Mutating a nanobody against a NifU-like protein

The target is a NifU-like protein from [Eubacterium] brachy.

Target sequence: MGETINNIKAILDQIRPFLQRDGGDIEFVEYIEDKKTVVVKLQGACSGCPGAQMTLKGVVENVMKEALPEDVQYVEAVAF

Starting nanobody, numbered sequentially along the chain: QVQLVESGGGVVQPGRSLRLSCAASGSLEFPLETGWYRQAPGKQRELVASIKGFSGKTNYADSVKGRFTISRDNSKNTMYLQMNSLKPEDTAVYYCYAREFIFDLGYVYRRENYWGQGTQVTVSS

The two are predicted to dock like this:
Amino acid sequence: MGETINNIKAILDQIRPFLQRDGGDIEFVEYIEDKKTVVVKLQGACSGCPGAQMTLKGVVENVMKEALPEDVQYVEAVAF
Amino acid sequence: QVQLVESGGGVVQPGRSLRLSCAASGSLEFPLETGWYRQAPGKQRELVASIKGFSGKTNYADSVKGRFTISRDNSKNTMYLQMNSLKPEDTAVYYCYAREFIFDLGYVYRRENYWGQGTQVTVSS
Repeated sequence: MGETINNIKAILDQIRPFLQRDGGDIEFVEYIEDKKTVVVKLQGACSGCPGAQMTLKGVVENVMKEALPEDVQYVEAVAF
Repeated sequence: QVQLVESGGGVVQPGRSLRLSCAASGSLEFPLETGWYRQAPGKQRELVASIKGFSGKTNYADSVKGRFTISRDNSKNTMYLQMNSLKPEDTAVYYCYAREFIFDLGYVYRRENYWGQGTQVTVSS
């Protein structure tokens, strides 16, 4: 549990520089173990492009699934 | 661009050990998995062992479980395959590989696979 969350955070931290090059960002919110779901907050230029949040969510979800295939299946975004 | 270079191959008698090394020329941007494949003459390339980039979970082919151990030293960008109790059927060219995501502008990404040139392992009396 705690090790999985640390791995999730490490993956997000490694993605952030690439997102920031495009004016976006991402923040860890929580991990729902029973649903294998990571909840994140998407920030920045994602709000300035129709469908950009859906594209970014999809990218992060695919990256998580390939990096932690036994622990993560879904990524969901929240708005603030 | 990352290059992988294997070393440590050679000719040994059955029952002996070898340690293969795989050095990377640079850091991967987003490492997913690294490991070893081998290809014997007339056979398809097969997975030998792998390590997941973030979890560190290892996987082994059934034919090498208990005899081979994969490890890595992140400070040296180097991965190892310790091969104990070698058998003639382990004779093959051994290739290290690495897989990563490359992120491009516009939230675009692609998967890249890198392969070494191979190192020969021959187990014969």

Every structure and binding change here is a computational prediction, unconfirmed by measurement.

1. How do the binder mutations Arg99→Gln and Phe103→Leu affect the bound state? Result: it is predicted to be destabilised, so the starting design remains the incumbent, the best so far. Both positions are in CDR3. Arg99 only grazes the target's Glu66, while Phe103 rests against target Phe18 and Val63 and hydrogen-bonds through its backbone to Arg21. The candidate cannot be placed reliably on the target, and neither mutation can be singled out.

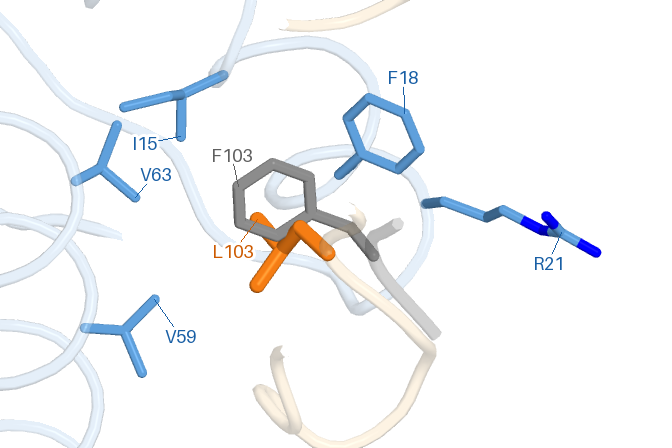
Phe103→Leu near target Phe18, Arg21 and Val63, with the old side chain gray, the new one orange and target residues blue. Here and below, any dashes link polar atoms that lie close in one sampled model; the text goes by what most predictions agree on, which may be fewer bonds.

2. Do Leu32→Ser and Gly106→Val tend to improve or spoil binding? Result: they are predicted to spoil it, and both are dropped. Leu32 in CDR1 lies against the target's Glu66 and Ala67, and Gly106 in CDR3 makes a backbone hydrogen bond to target Asp22. The new binding geometry is uncertain, but serine offers less nonpolar surface and branched valine may constrain the loop.

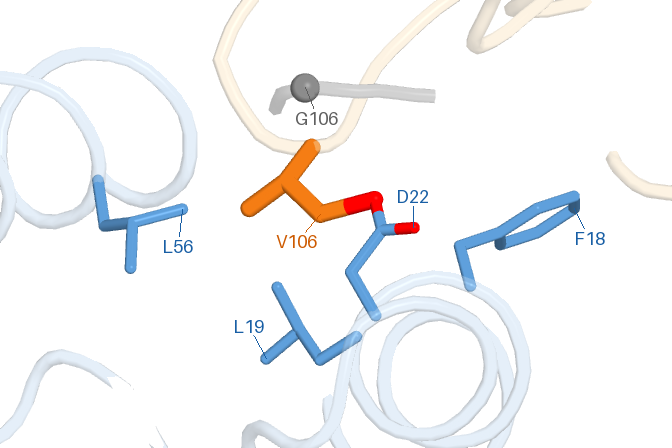
Gly106→Val beside target Phe18, Leu19, Asp22 and Leu56.

3. Would Leu105→Pro hurt the binder's grip? Result: no, it is predicted to improve it, and this candidate becomes the incumbent. Leu105 in CDR3 leans on the target's Arg21, whereas proline just brushes target Asp22. The contacts do not explain the gain. Proline restricts the backbone, so it may hold the loop in a shape suited to binding.

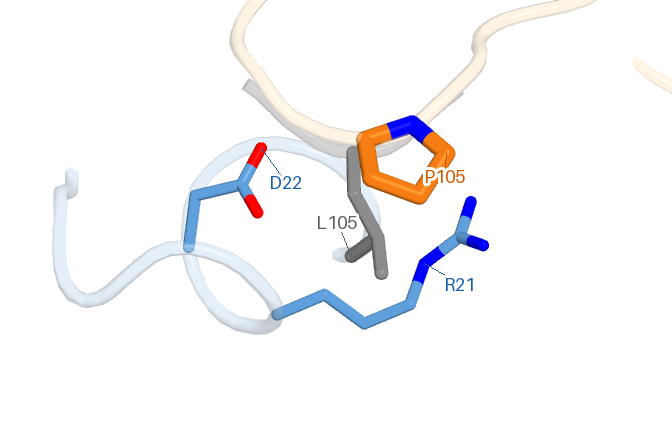
Leu105→Pro next to target Arg21 and Asp22.

4. Does Phe54→Asp weaken or strengthen the association? Result: it weakens it greatly in the prediction and is discarded. Phe54 in CDR2 covers Ala10, Ile11 and Gln14 on a target helix. With aspartate, no dependable bound arrangement emerges. A small, charged side chain is probably a poor substitute for a ring on this largely nonpolar patch.

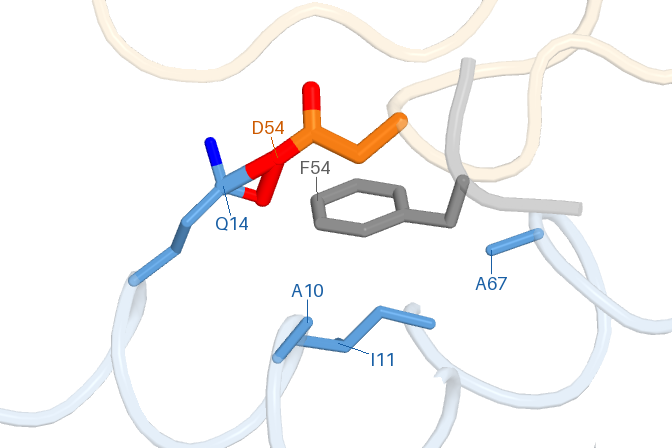
Phe54→Asp with target Ala10, Ile11, Gln14 and Ala67.

5. Is the binder worse than the incumbent after Tyr107→Phe? Result: no, it is expected to bind about the same, and the incumbent stays. Either ring at this CDR3 position nestles against the target's Leu19, Asp22 and Leu56, and the backbone hydrogen bond to Asp22 survives. The tyrosine hydroxyl therefore appears dispensable in this design.

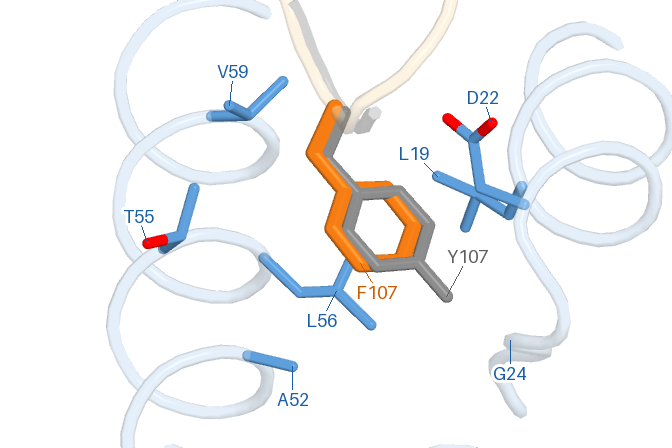
Tyr107→Phe among target Leu19, Asp22, Thr55 and Leu56.

6. What do Phe103→His and Asp104→Thr do to the bound state? Result: it is predicted to be strongly destabilised, and neither is kept. In CDR3, Phe103 contacts the target's Phe18 and Val63, while Asp104 barely reaches target Asp22. The candidate has no trustworthy placement. Polar histidine may suit those hydrophobic neighbours poorly, though the threonine could also contribute.

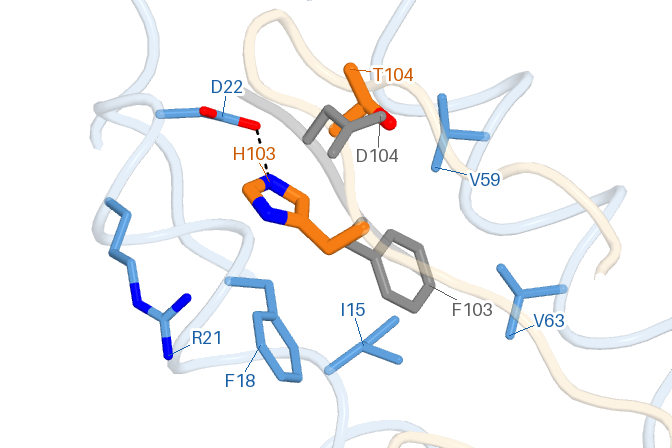
Phe103→His and Asp104→Thr near target Phe18, Arg21, Asp22 and Val63.

7. Is binding improved or spoiled by Phe54→Tyr with Pro105→Asn? Result: the prediction is that it is spoiled, so the incumbent holds. Tyrosine adds a hydroxyl to the ring that covers the target's Ala10, Ile11 and Gln14, and asparagine replaces the proline near target Asp22. The new contacts are unresolved. Giving up the helpful proline could account for the loss, so this says little about tyrosine itself.

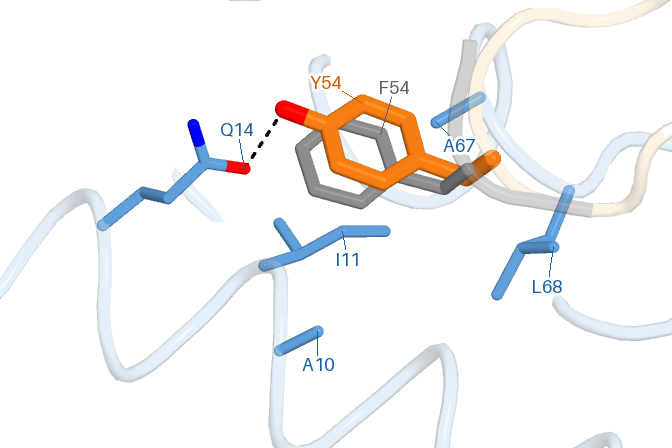
Phe54→Tyr beside target Ala10, Ile11, Gln14 and Leu68.

8. Would Phe103→Ile and Tyr109→Ala loosen the binder's grip? Result: yes, the modelled binding weakens, and the pair is set aside. Phe103 meets the target's Phe18 and Val63. Tyr109, also in CDR3, lies against target Val59 and Asn62 and hydrogen-bonds to the latter. How the candidate sits is unclear. Alanine can supply neither the ring nor a side-chain hydrogen bond, but isoleucine may share the responsibility.

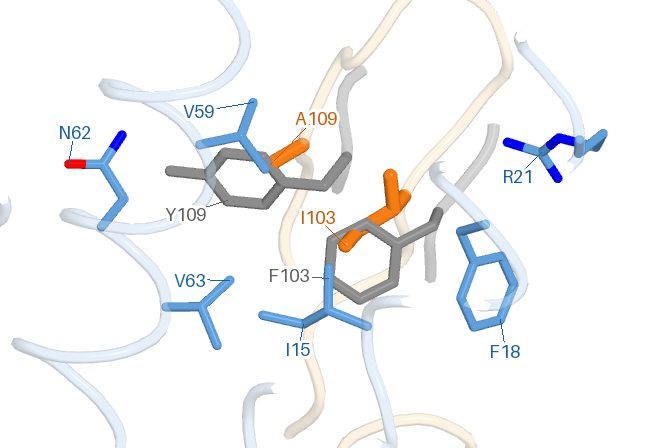
Phe103→Ile and Tyr109→Ala with target Phe18, Val59, Asn62 and Val63.

9. Do Phe54→Pro and Phe101→Tyr weaken or strengthen the association? Result: they are predicted to weaken it sharply, and both are rejected. Proline removes the aromatic ring from the target's Ala10, Ile11 and Gln14 and may distort CDR2. Tyrosine adds a polar group where Phe101 in CDR3 meets target Val63 and Glu66. No reliable complex emerges, and the two effects cannot be separated.

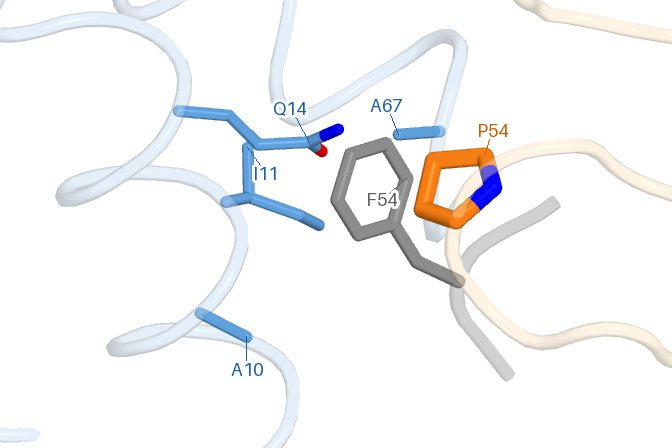
Phe54→Pro near target Ala10, Ile11, Gln14 and Ala67.

10. Is the binder worse than the incumbent after Lys57→Arg and Val108→Arg? Result: no, it is predicted to bind better, and both mutations join Pro105 in the new incumbent. Lys57 in CDR2 forms a salt bridge with Glu70 in a target loop. Arginine keeps it, lies against that glutamate and also pairs with target Asp71, plausibly because its broad charged group can span neighbouring acids. Position 108 in CDR3 has no persistent target contact before or after. The contacts point to Arg57, but neither mutation is tested alone.

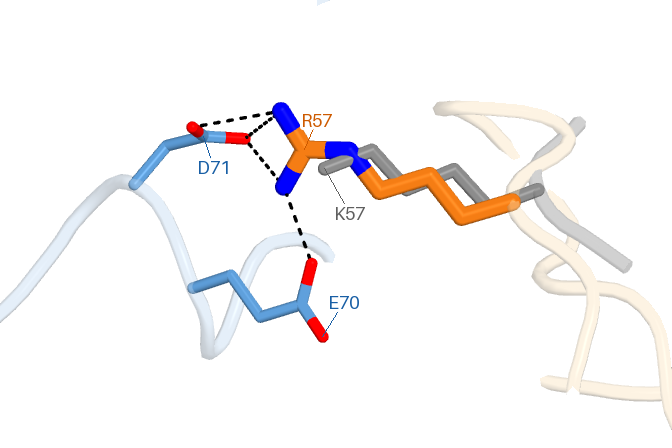
Lys57→Arg facing target Glu70 and Asp71.

11. How does Phe30→Ile affect the bound state? Result: its predicted stability is essentially unaltered, and the mutation is not adopted. Phe30 in CDR1 touches the target's Ile11, Gln14, Ile15 and Val63, while the smaller isoleucine retains Gln14 and Ile15. The binder's Lys52, Phe101 and Phe103 gain contacts with target Pro69, Asn62 and Val59, respectively. Meanwhile, binder Asp104 and Tyr107 lose hydrogen bonds to target Arg21 and Asp22, and Tyr107 leaves target Leu56. Gains and losses seem to cancel.

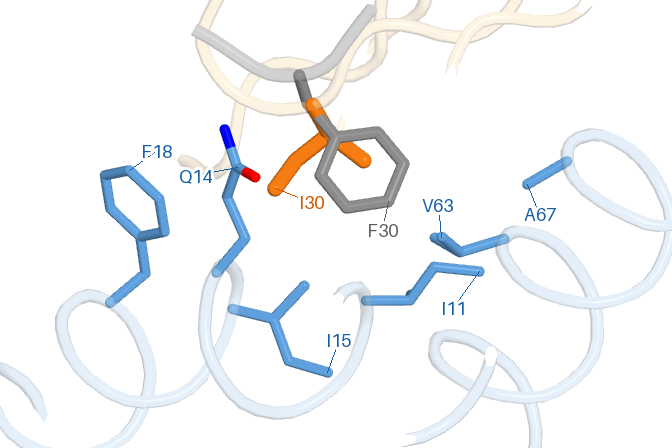
Phe30→Ile among target Ile11, Gln14, Ile15 and Val63.

12. Does Phe103→Ile on its own tend to improve or spoil binding? Result: it is predicted to spoil it, leaving the incumbent in place. Isoleucine keeps the contacts with target Ile15 and Phe18 and the backbone hydrogen bond to Arg21, but trades Val63 for Val59. The binder's Phe30 shifts from target Ile11 and Val63 toward Phe18, and binder Glu29 loses its backbone hydrogen bond to target Gln14. This disturbance of CDR1 may outweigh the gains, which include a salt bridge from binder Arg99 to target Glu66.

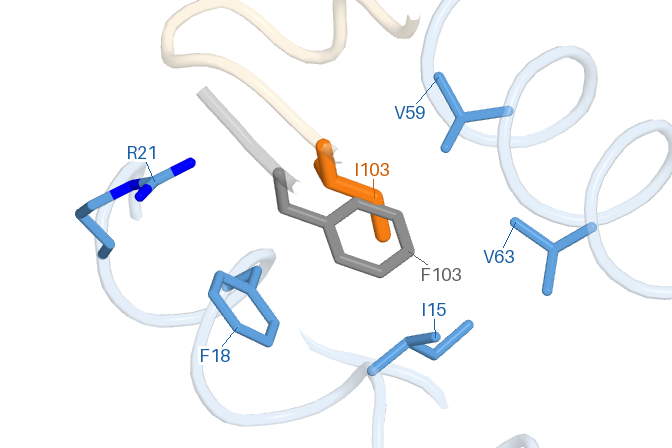
Phe103→Ile with target Ile15, Phe18, Val59 and Val63.

13. Would Leu32→Val, Phe101→Val and Gly106→Lys hurt the binder's grip? Result: yes, binding is expected to weaken, and none is carried forward. Val32 still meets the target's Glu66 and Ala67, and Lys106 preserves the backbone hydrogen bond to target Asp22. Val101, however, only skims target Val63, where phenylalanine covered both Val63 and Glu66. Binder Glu29 also loses its hydrogen bond to target Gln14. The missing ring is a plausible cause, though it is not isolated.

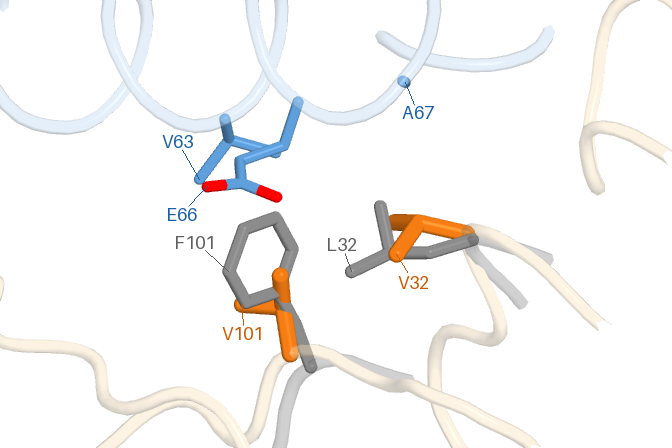
Leu32→Val and Phe101→Val near target Val63, Glu66 and Ala67.

14. Do Tyr107→Phe and Tyr109→Glu weaken or strengthen the association? Result: they weaken it in the prediction, so both tyrosines stay. In this incumbent, Tyr107 hydrogen-bonds to the backbone of target Asp22 and Gly24. Phenylalanine gives up those side-chain bonds and the contacts with target Gly24 and Thr55, while picking up Cys46. Glu109 still touches target Val59 and hydrogen-bonds to Asn62, but no longer lies against it. The neutral result for Tyr107→Phe earlier casts suspicion on glutamate, although the hydroxyl may matter more now.

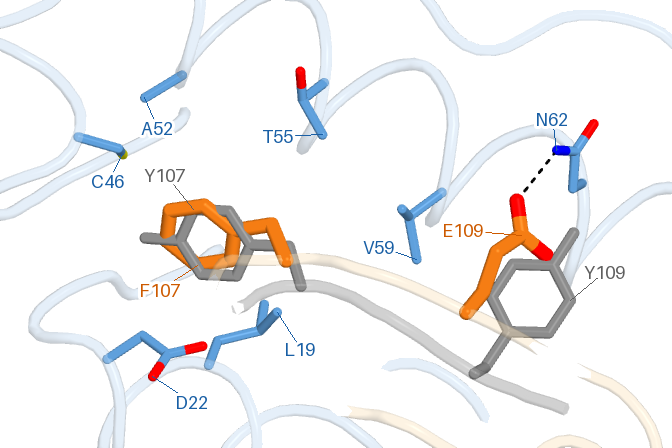
Tyr107→Phe and Tyr109→Glu with target Leu19, Asp22, Val59 and Asn62.

15. Is the binder worse than the incumbent after Pro31→Asn and Tyr107→Glu? Result: yes, it is predicted to bind far worse, and the incumbent stands. Pro31 in CDR1 grazes the target's Gln14, and asparagine makes no lasting contact. Glu107 abandons the ring's contacts with target Leu19, Thr55 and Leu56 and puts a negative charge near Asp22. Binder Asp104 also loses its backbone hydrogen bond to target Arg21. Lost packing and charge repulsion are likely causes, though removing the proline may add to them.

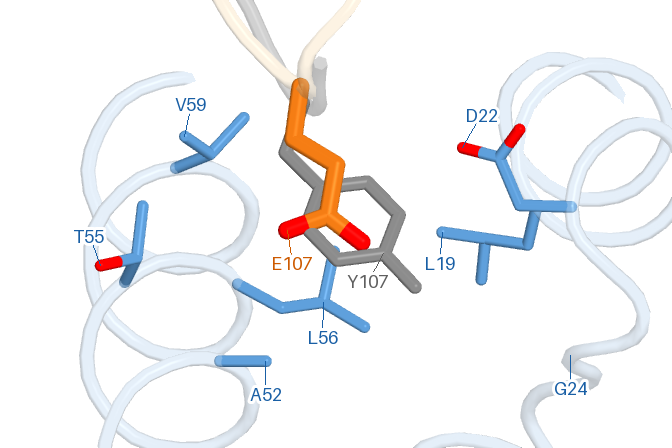
Tyr107→Glu beside target Leu19, Asp22, Thr55 and Leu56.

16. What do Glu29→Asp, Phe30→Ile and Phe103→Ile do to the bound state? Result: it is predicted to be greatly stabilised, and this candidate becomes the incumbent. Asp29 in CDR1 keeps the backbone hydrogen bond to target Gln14 and the contact with Phe18. Both isoleucines settle against target Ile15 and Phe18, leaving Val63, and Ile103 also reaches Val59. Binder Arg99 gains a salt bridge to target Glu66, Arg111 lies against that same glutamate, and Phe101 reaches target Asn62. Binder Asp104 and Tyr107 lose backbone hydrogen bonds to target Arg21 and Asp22. Separately, Phe30→Ile is neutral and Phe103→Ile unfavourable, so the isoleucines may fit better together, or Asp29, never tested alone, may make the difference.

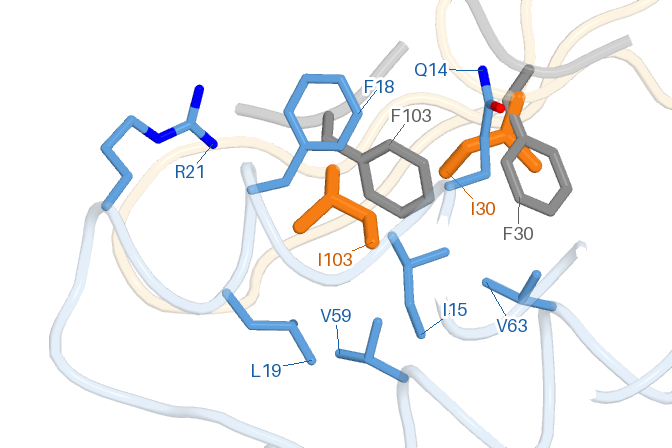
Phe30→Ile and Phe103→Ile around target Ile15, Phe18, Val59 and Val63.

Candidate 16 is the best overall, with a confidently modelled interface and far better predicted binding than the start. It carries Glu29→Asp, Phe30→Ile, Lys57→Arg, Phe103→Ile, Leu105→Pro and Val108→Arg.

Final sequence: QVQLVESGGGVVQPGRSLRLSCAASGSLDIPLETGWYRQAPGKQRELVASIKGFSGRTNYADSVKGRFTISRDNSKNTMYLQMNSLKPEDTAVYYCYAREFIIDPGYRYRRENYWGQGTQVTVSS

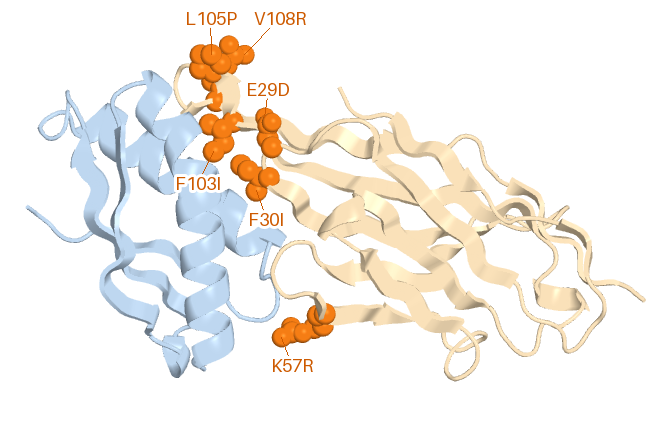
The final complex, with the target pale blue, the binder pale orange and side chains that differ from the start shown as orange spheres.

So what does this target want? The predictions favor hydrophobic cover for its helices. Binder positions 30 and 103 meet target Ile15 and Phe18, and do best as paired isoleucines alongside Asp29. The best design keeps aromatic rings at binder position 54 over target Ala10, Ile11 and Gln14, at 101 over Val63, at 107 against Leu19 and Leu56, and at 109 beside Val59 and Asn62. Binder Leu32 covers target Glu66 and Ala67.

Around these contacts, the predictions favor positive charge facing the target's acids, with binder Arg57 at Glu70 and binder Arg99 and Arg111 at Glu66. They also favor proline at binder position 105, in a loop whose backbone hydrogen-bonds to target Arg21 and Asp22. They disfavor aspartate at 54 and, on the evidence of combined mutations, acids at 107 or 109, histidine at 103 and small side chains at 101 or 109. Positions 30 and 103 are best judged together, since single mutations there do not foretell the combination.